# Exploring a minibinder interface on a PadR-like regulator

The binder covers a surface of a PadR-like transcriptional regulator from Thomasclavelia where helices meet neighboring strands and loops, presenting a mix of aromatic, aliphatic and charged side chains. The binder itself is a helical protein of 87 residues.

Target sequence: MLNKNNLYKLEMLLLGILIKQDCYGYEITKLIKNYSNDLIVIKDGTMHLILYKLLDERFISCYDKVVARKVRVYYHIEPAGIDKFKSMVIDFDNMLKGINNITAIIHMNNKKDEKLSIIDNKFVFYNTPLR

Starting binder: MLSPEVRRLLEEFEAAAERKFEEFRNSPDSEEGFQDFMLDYMAEIFEQVDDEDDSEDDFDEVDRAFRDVQREWRALVEEEERRRRRR

In silico complex, binder last:
């Protein structure tokens, strides 16, 4: 479960959704919930605050579209937003690499009879005596 | 449909936005603080809409009100930039 203090990750998620398709705000919250298997649930109000900030920074734009006889505001990612998203993903991946390195080292050094490591998304056991 | 409390808050926001527009027209170097002004009102009003279990259409109506003010502010700033370039 992500807590409500992860706004920088929410901006990355919103931009990522909009790279795939133009959406209106309610649709974005549903897609994030669905893609995360219900692990990330965002209030619609919170989503609109983030959209306002992205609009103001010109990372996205909006336009009116008629869908099912209703006028909806659709959001579209701009080239600057694509660049921002790529930068955010790199930063996030680097943070994850650092965390995984620490976790792997701690697990390997704390076991006397075997060490646990993750290689190619599999657990690999090594029988290495502690010294 | 929007509740009386949300409608009152939006009317208050729109009046405050008009005062911000006038302040900018009179002193264009004072554009700071508009983002915080917008975010503060958005946080309050969207929280009230969330608490009242309002529909998707109510959220969209509130969002349009904020986008209209945002667009008007941007137009004011761009017009001032054009005036500065002509001088």
């Amino acid at each position: 479960m992500l807590n409500k203090n992860n706004l920088y990750k929410l901006e990355m998620l919103l931009l990522g959704i909009l790279i795939k398709q133009d959406c209106y705000g309610y649709e974005i919250t549903k897609l994030i919930k669905n893609y995360s298997n219900d692990l990330i649930v965002i209030k619609d109000g919170t989503m609109h605050l983030i959209l306002y900030k992205l609009l103001d920074e010109r990372f996205i734009s909006c336009y009116d579209k008629v869908v099912a006889r209703k006028v909806r505001v659709y959001y579209h990612i701009e080239p600057a937003g694509i660049d921002k998203f790529k930068s955010m993903v790199i930063d996030f991946d680097n943070m994850l690499k650092g965390i995984n390195n620490i976790t792997a080292i701690i697990h390997m050094n704390n076991k006397k009879d075997e060490k646990l490591s993750i290689i190619d998304n599999k657990f690999v056991f090594y029988n290495t005596p502690l010294r | 449909m929007l509740s009386p409390e949300v409608r009152r808050l939006l009317e208050e926001f729109e009046a405050a936005a008009e005062r911000k527009f006038e302040e900018f027209r009179n002193s264009p170097d004072s554009e700071e603080g508009f983002q915080d002004f917008m975010l503060d009102y958005m946080a309050e009003i969207f929280e009230q809409v969330d608490d009242e279990d309002d529909s998707e259409d109510d959220f969209d109506e509130v969002d349009r009100a904020f986008r209209d003010v945002q667009r008007e502010w941007r137009a004011l700033v761009e017009e001032e930039e054009r005036r500065r370039r002509r001088r």

All structures are computed, and each mutation's effect is predicted rather than measured. Every variant is compared with its parent, the best design so far. Target residues are always labelled as such, and all others belong to the binder.

## 1. F59->Y and D60->E

Q: In helix 3, F59 rests against target D44, and D60 grazes target V71. What do F59->Y and D60->E do?

A: The variant ranks better and becomes the parent. Y59 meets target D44 and H48, while E60 forms a salt bridge with target R72, probably thanks to its longer reach. Either mutation could explain the gain.

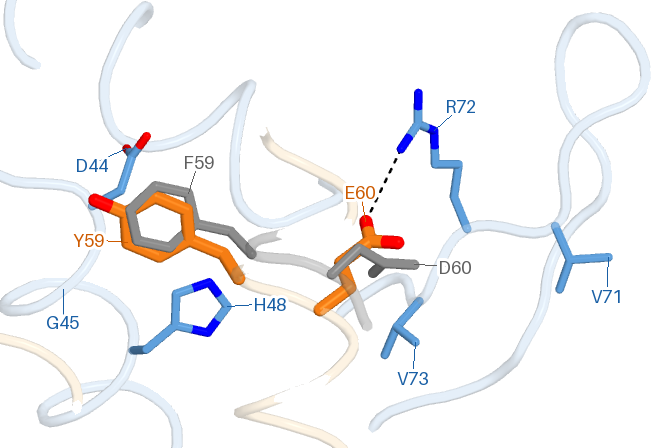
F59->Y and D60->E near target D44, H48 and R72, with old side chains gray, new ones orange and target residues blue. The close-ups each come from a single predicted structure, whose polar contacts are dashed; the text follows the consensus of the predictions, so the two can differ.

## 2. D36->N, D40->N and Y59->L

Q: D36 and D40 in helix 2 make no lasting contact, while Y59 meets target D44 and H48. How do D36->N, D40->N and Y59->L fare?

A: They rank worse, so the parent stays. The modelled placement is too uncertain for contacts to explain why.

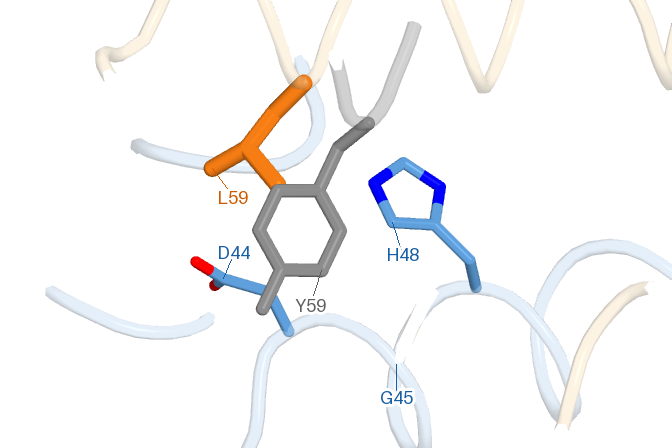
Y59->L beside target D44, G45 and H48.

## 3. Q35->R and D51->A

Q: Q35 in helix 2 hydrogen-bonds to target D56, and loop residue D51 has no regular partner. What follows from Q35->R and D51->A?

A: The ranking is about level, and neither is kept. R35 forms salt bridges with target D56 and E57, but repulsion from nearby target K53 may cancel the benefit.

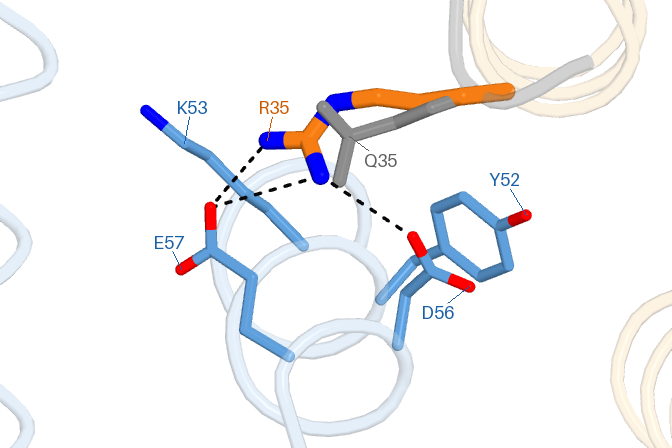
Q35->R among target K53, D56 and E57.

## 4. E47->Y, E56->L and D63->N

Q: E47 in helix 2 lacks a stable contact. In helix 3, E56 touches target Y26 and pairs with target R72, while D63 meets target H48. What about E47->Y, E56->L and D63->N?

A: Predicted binding is essentially unchanged, and the parent remains. Y47 only skims the target. L56 keeps both neighbors without the salt bridge, and N63 adds a hydrogen bond to target Y75, so losses and gains may balance.

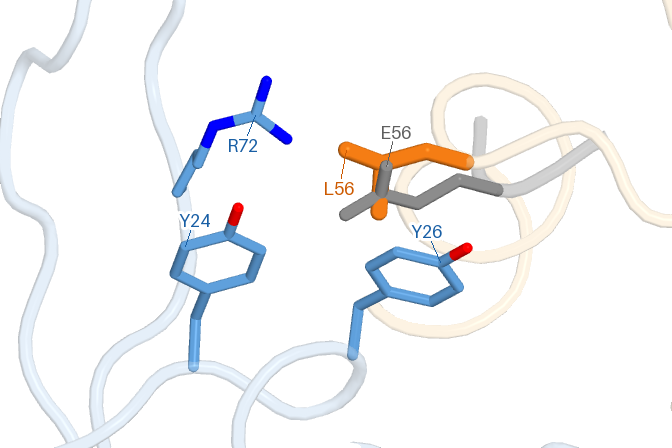
E56->L near target Y24, Y26 and R72.

## 5. E56->H and Q70->H

Q: E56 contacts target Y26 and R72, and Q70, further along helix 3, leans on target Y52. What happens with E56->H and Q70->H?

A: This pair ranks far worse and is dropped. No reliable arrangement of the complex emerges, leaving the cause unknown.

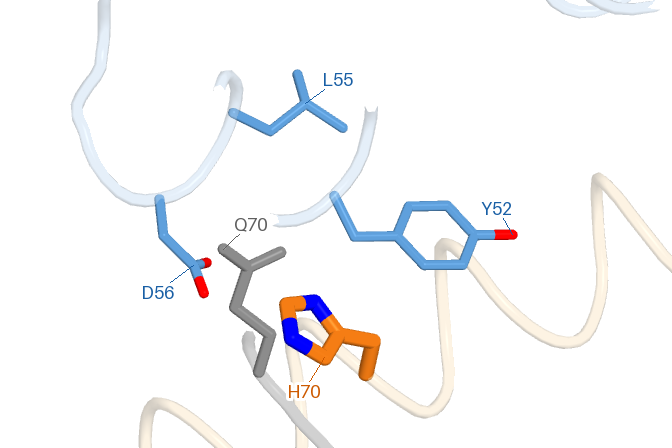
Q70->H near target Y52, L55 and D56.

## 6. E47->S, R67->L and Q70->H

Q: E47 has no settled partner, R67 in helix 3 touches target V73, and Q70 meets target Y52. How do E47->S, R67->L and Q70->H compare?

A: Predicted to bind far better, this is the new parent. S47 remains unengaged, L67 nestles against target C62 and V73, and H70 hydrogen-bonds to target Y52 while touching target D56. Leucine plausibly suits that nonpolar strand patch, but no mutation is isolated, and Q70->H also appeared in the previous loss.

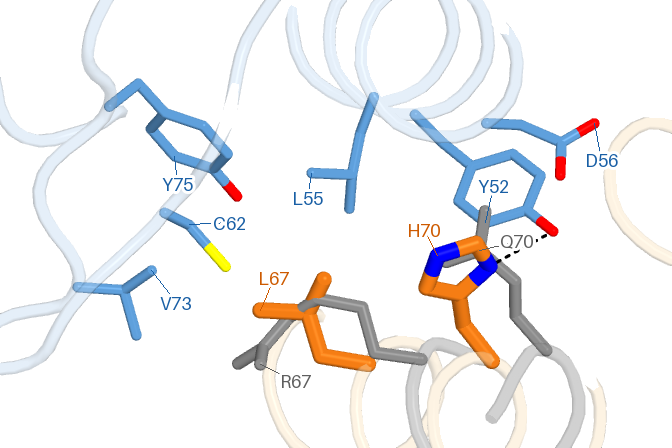
R67->L and Q70->H with target Y52, D56, C62 and V73.

## 7. L39->I and E60->K

Q: L39 in helix 2 lies against target L49 and Y52. E60 pairs with target R72 and bonds to the backbone of target V73. What do L39->I and E60->K bring?

A: The variant ranks far worse and is discarded. I39 retains only target Y52, and K60 places a positive charge beside target R72. Repulsion is a likely contributor, and D57 also loses its salt bridges to target K70 and R72.

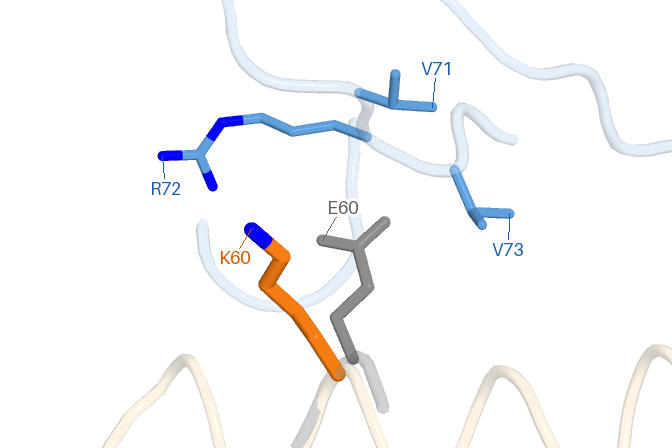
E60->K beside target V71, R72 and V73.

## 8. D50->Y and E60->D

Q: Loop residue D50 touches target K43 and bonds to the backbone of target G45, while E60 engages target R72 and V73. What comes of D50->Y and E60->D?

A: Predicted binding is worse, so neither stays. Y50 lies against target D44, G45 and H48. D60 keeps the salt bridge but loses target V73. M38 and L39 both leave target Y52, suggesting an unhelpful shift of the binder.

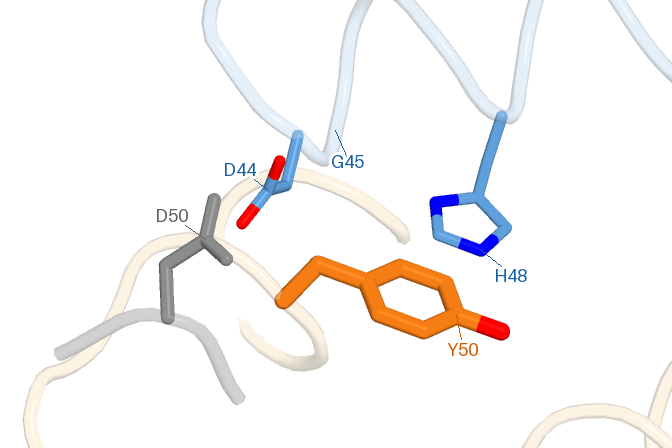
D50->Y near target D44, G45 and H48, with the old binder superimposed on the new pose.

## 9. E56->H and D63->N

Q: E56 touches target Y26 and pairs with target R72, and D63 hydrogen-bonds to target H48 and Y75. Where do E56->H and D63->N rank?

A: They rank better and are carried forward. H56 keeps target Y26 and trades the salt bridge for a hydrogen bond to target D44, while N63 preserves both its bonds. Less negative charge near target D44 may help. Each mutation appeared earlier without a gain, so context seems to matter.

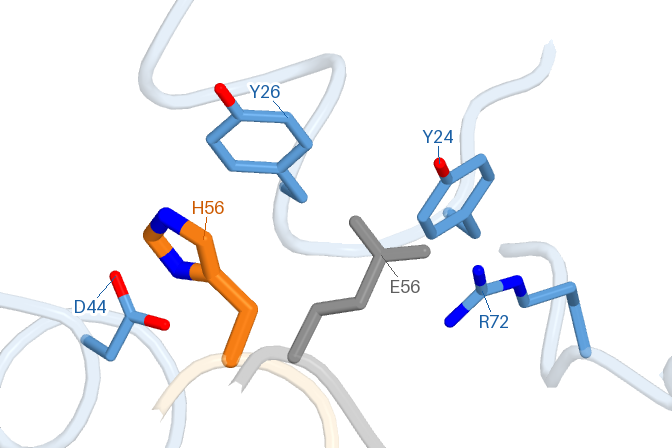
E56->H among target Y26, D44 and R72.

## 10. F46->L, Y59->F and H70->Y

Q: F46 in helix 2 covers target G45 and H48, Y59 meets target D44 and G45, and H70 bonds to target Y52. How do F46->L, Y59->F and H70->Y fare?

A: Together they rank far worse, and the parent stands. L46 contacts target H48 and Y52, F59 contacts target D44 and H48, and Y70 disengages. Uncovering target G45 and losing the histidine's bond could both contribute.

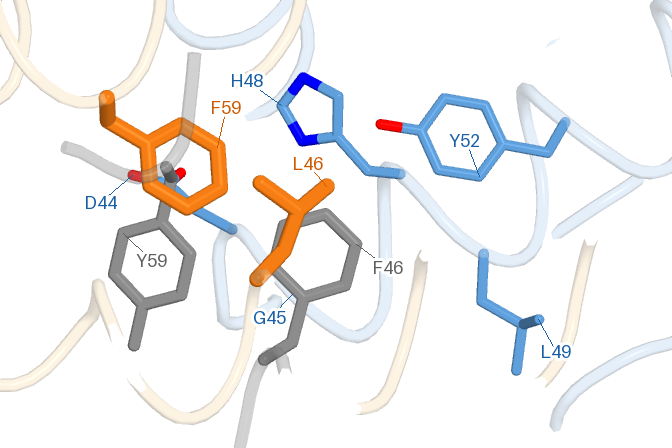
Y59->F and F46->L near target D44, G45, H48 and Y52.

## 11. M38->R and R74->K

Q: M38 in helix 2 touches target Y52. R74 in helix 3 holds target D56 by a salt bridge and a backbone hydrogen bond. What about M38->R and R74->K?

A: The variant is predicted to bind far worse and is set aside. R38 still meets target Y52, and K74 keeps the salt bridge without the backbone bond. H70 also loses its bond to target Y52, so the mutations may disturb a wider polar network.

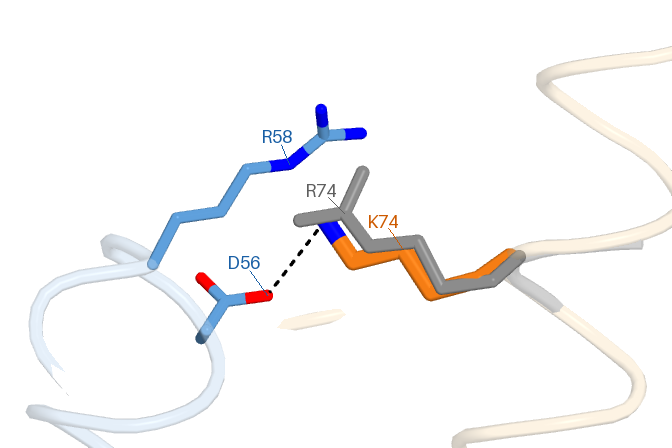
R74->K beside target D56 and R58.

## 12. K20->H, A43->S and E78->A

Q: K20 in helix 1 has no lasting contact, A43 in helix 2 grazes target L49, and E78 in helix 3 brushes target R58. What do K20->H, A43->S and E78->A change?

A: The ranking hardly moves, and none is adopted. S43 settles against target L49, while H20 and A78 are unengaged. These positions probably contribute little.

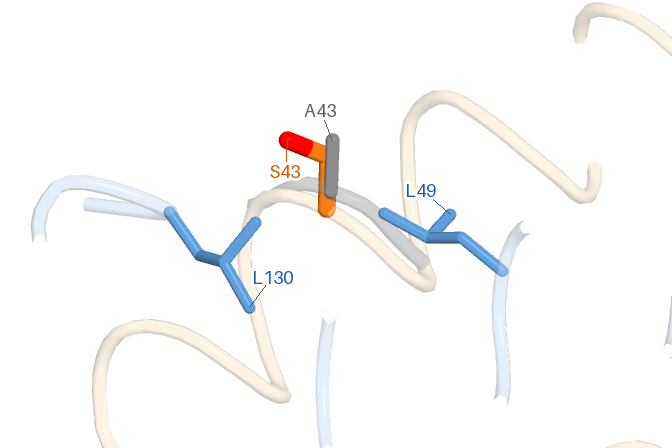
A43->S near target L49 and L130.

## 13. F46->V and R64->A

Q: F46 covers target G45 and H48, and R64 in helix 3 pairs with target D64. What follows from F46->V and R64->A?

A: This variant ranks worse and is not kept. V46 reaches only target G45, and A64 merely brushes target V73. The smaller side chain at 46 or the missing salt bridges, including that of E60 to target R72, may be responsible.

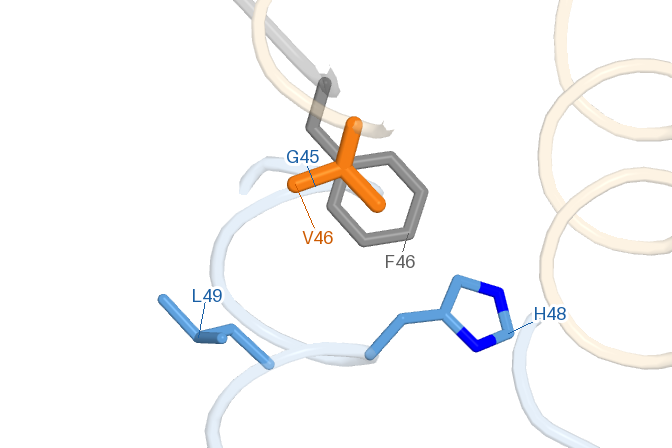
F46->V beside target G45, H48 and L49.

## 14. M42->F and D51->E

Q: M42 in helix 2 rests on target L49 and Y52, while D51 skims target K43. How do M42->F and D51->E compare?

A: They are predicted to bind worse, leaving the parent in place. E51 stays peripheral, and F42 swaps target Y52 for target H48. A rigid ring may fit here less well than flexible methionine.

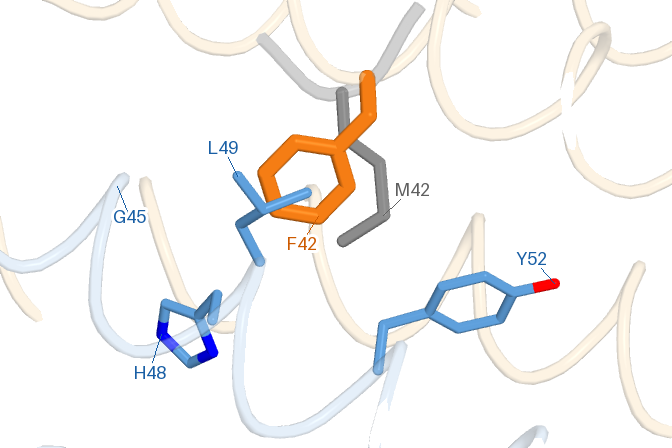
M42->F among target H48, L49 and Y52.

## 15. L39->V and N63->Y

Q: L39 contacts target L49, and N63 bonds to target H48 and Y75. What happens with L39->V and N63->Y?

A: The pair ranks far worse and is rejected. V39 scarcely reaches the target, while Y63 touches target H48 but makes neither hydrogen bond. Valine may be too short, and tyrosine too bulky to bridge the two polar partners.

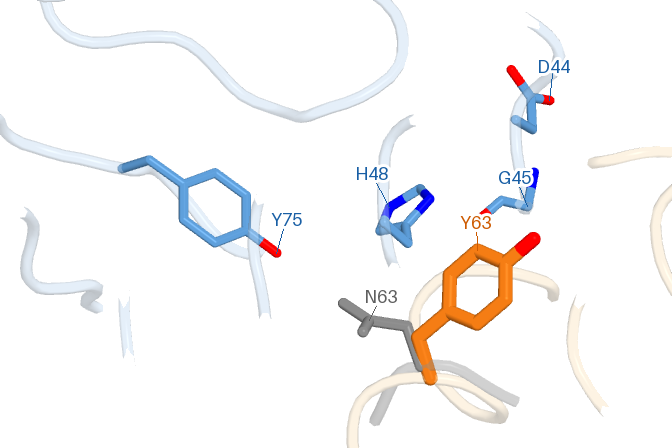
N63->Y near target H48 and Y75.

## 16. F46->I and E78->K

Q: F46 lies over target G45 and H48, and E78 grazes target R58. What do F46->I and E78->K do?

A: Predicted binding worsens, and the parent is retained. I46 touches target G45 and L49, and K78 has no partner. As with leucine and valine at 46, losing the flat aromatic face is a plausible cost.

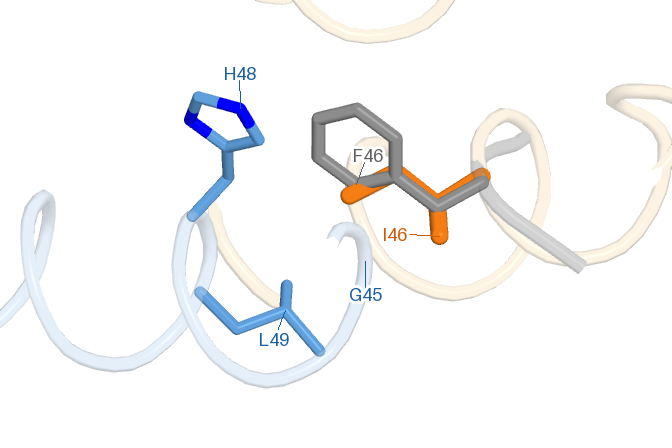
F46->I beside target G45, H48 and L49.

## 17. M42->N and Y59->L

Q: M42 spans target L49 and Y52, and Y59 spans target D44 and G45. Where do M42->N and Y59->L rank?

A: They rank far worse and go no further. N42 keeps only target L49, and L59 only target D44. Both cover less of the target helix, and polar asparagine probably suits its hydrophobic neighbor poorly.

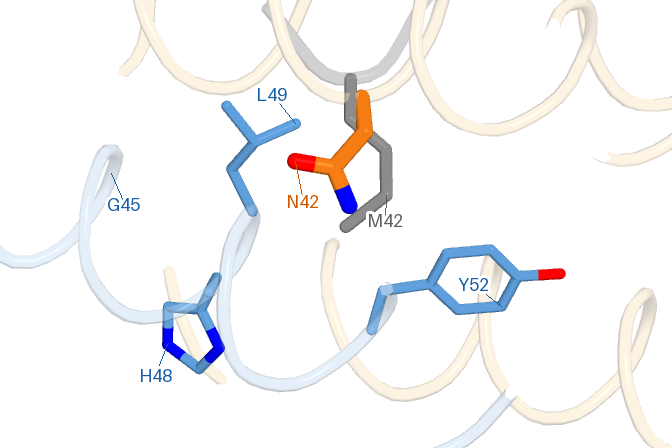
M42->N near target L49 and Y52.

## 18. E60->A and L67->E

Q: E60 pairs with target R72, and L67 sits against target V73. What comes of E60->A and L67->E?

A: Binding is predicted to be far worse, so both are dropped. A60 loses contact, and E67 exchanges nonpolar packing for a hydrogen bond to target Y75. That bond apparently cannot repay the lost packing and salt bridge.

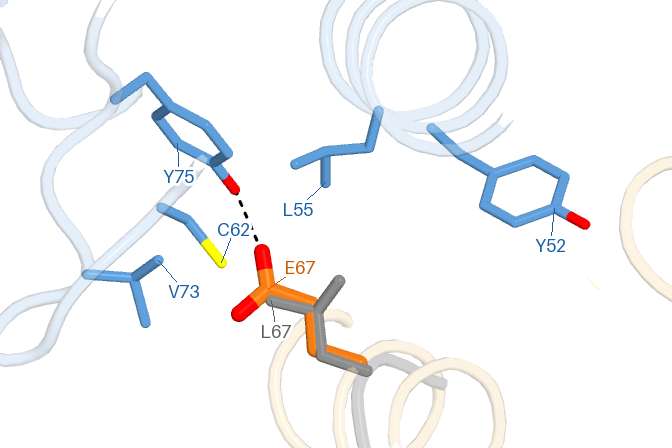
L67->E among target C62, V73 and Y75.

## 19. H56->M and R71->L

Q: H56 touches target Y26 and bonds to target D44, while R71 in helix 3 brushes target C62. How do H56->M and R71->L fare?

A: The variant ranks far worse, and the parent holds. L71 remains marginal, and M56 keeps target Y26 without bonding to target D44. That loss may matter, as may the more distant contacts lost by Q35 and M38.

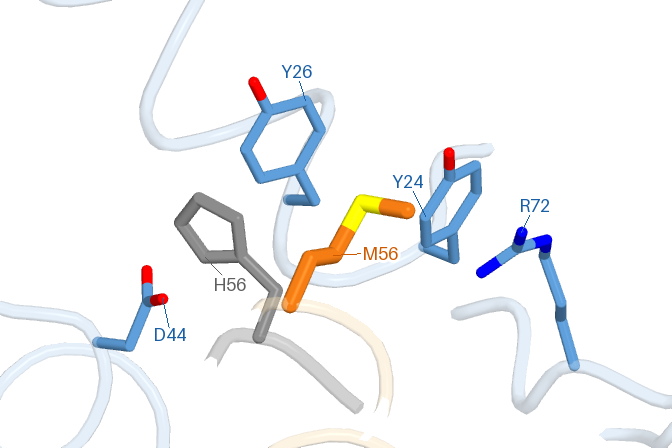
H56->M near target Y26, D44 and R72.

## What the target wants from a binder

Variant 9 is the best overall and ranks far better than the start, with a confidently modelled interface. It carries E47->S, E56->H, F59->Y, D60->E, D63->N, R67->L and Q70->H.

Final binder: MLSPEVRRLLEEFEAAAERKFEEFRNSPDSEEGFQDFMLDYMAEIFSQVDDEDDSHDDYEEVNRAFLDVHREWRALVEEEERRRRRR

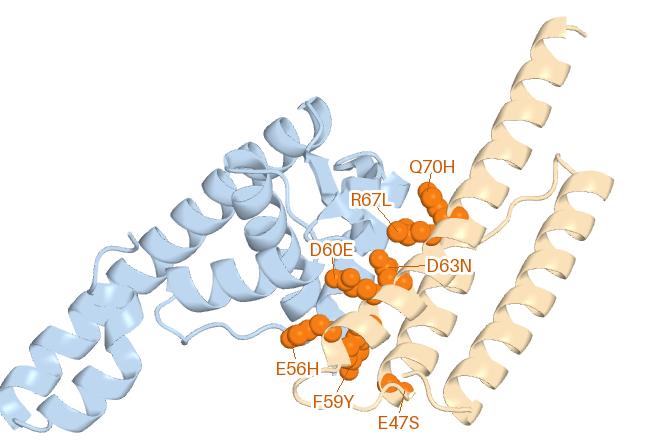
The final complex, with the target pale blue, the binder pale orange and side chains that differ from the start as orange spheres.

The predictions favor a hydrophobic face on helix 2, with M38, L39 and M42 around target L49 and Y52, and aromatic F46 over target G45 and H48. On helix 3, they favor aromatic Y59 beside target D44 and G45, a long acidic side chain at 60 for target R72, and nonpolar L67 against target V73. Hydrogen bonds complete the modelled fit: H56 to target D44, N63 to target H48 and Y75, H70 to target Y52, and R74 to target D56.

Lower-ranked variants suggest avoiding aliphatic replacements at 46 or 59, lysine or shorter side chains at 60, charge at 38 or 67, phenylalanine or asparagine at 42, and tyrosine at 63 or 70. Because every variant combined mutations, these preferences remain inferences.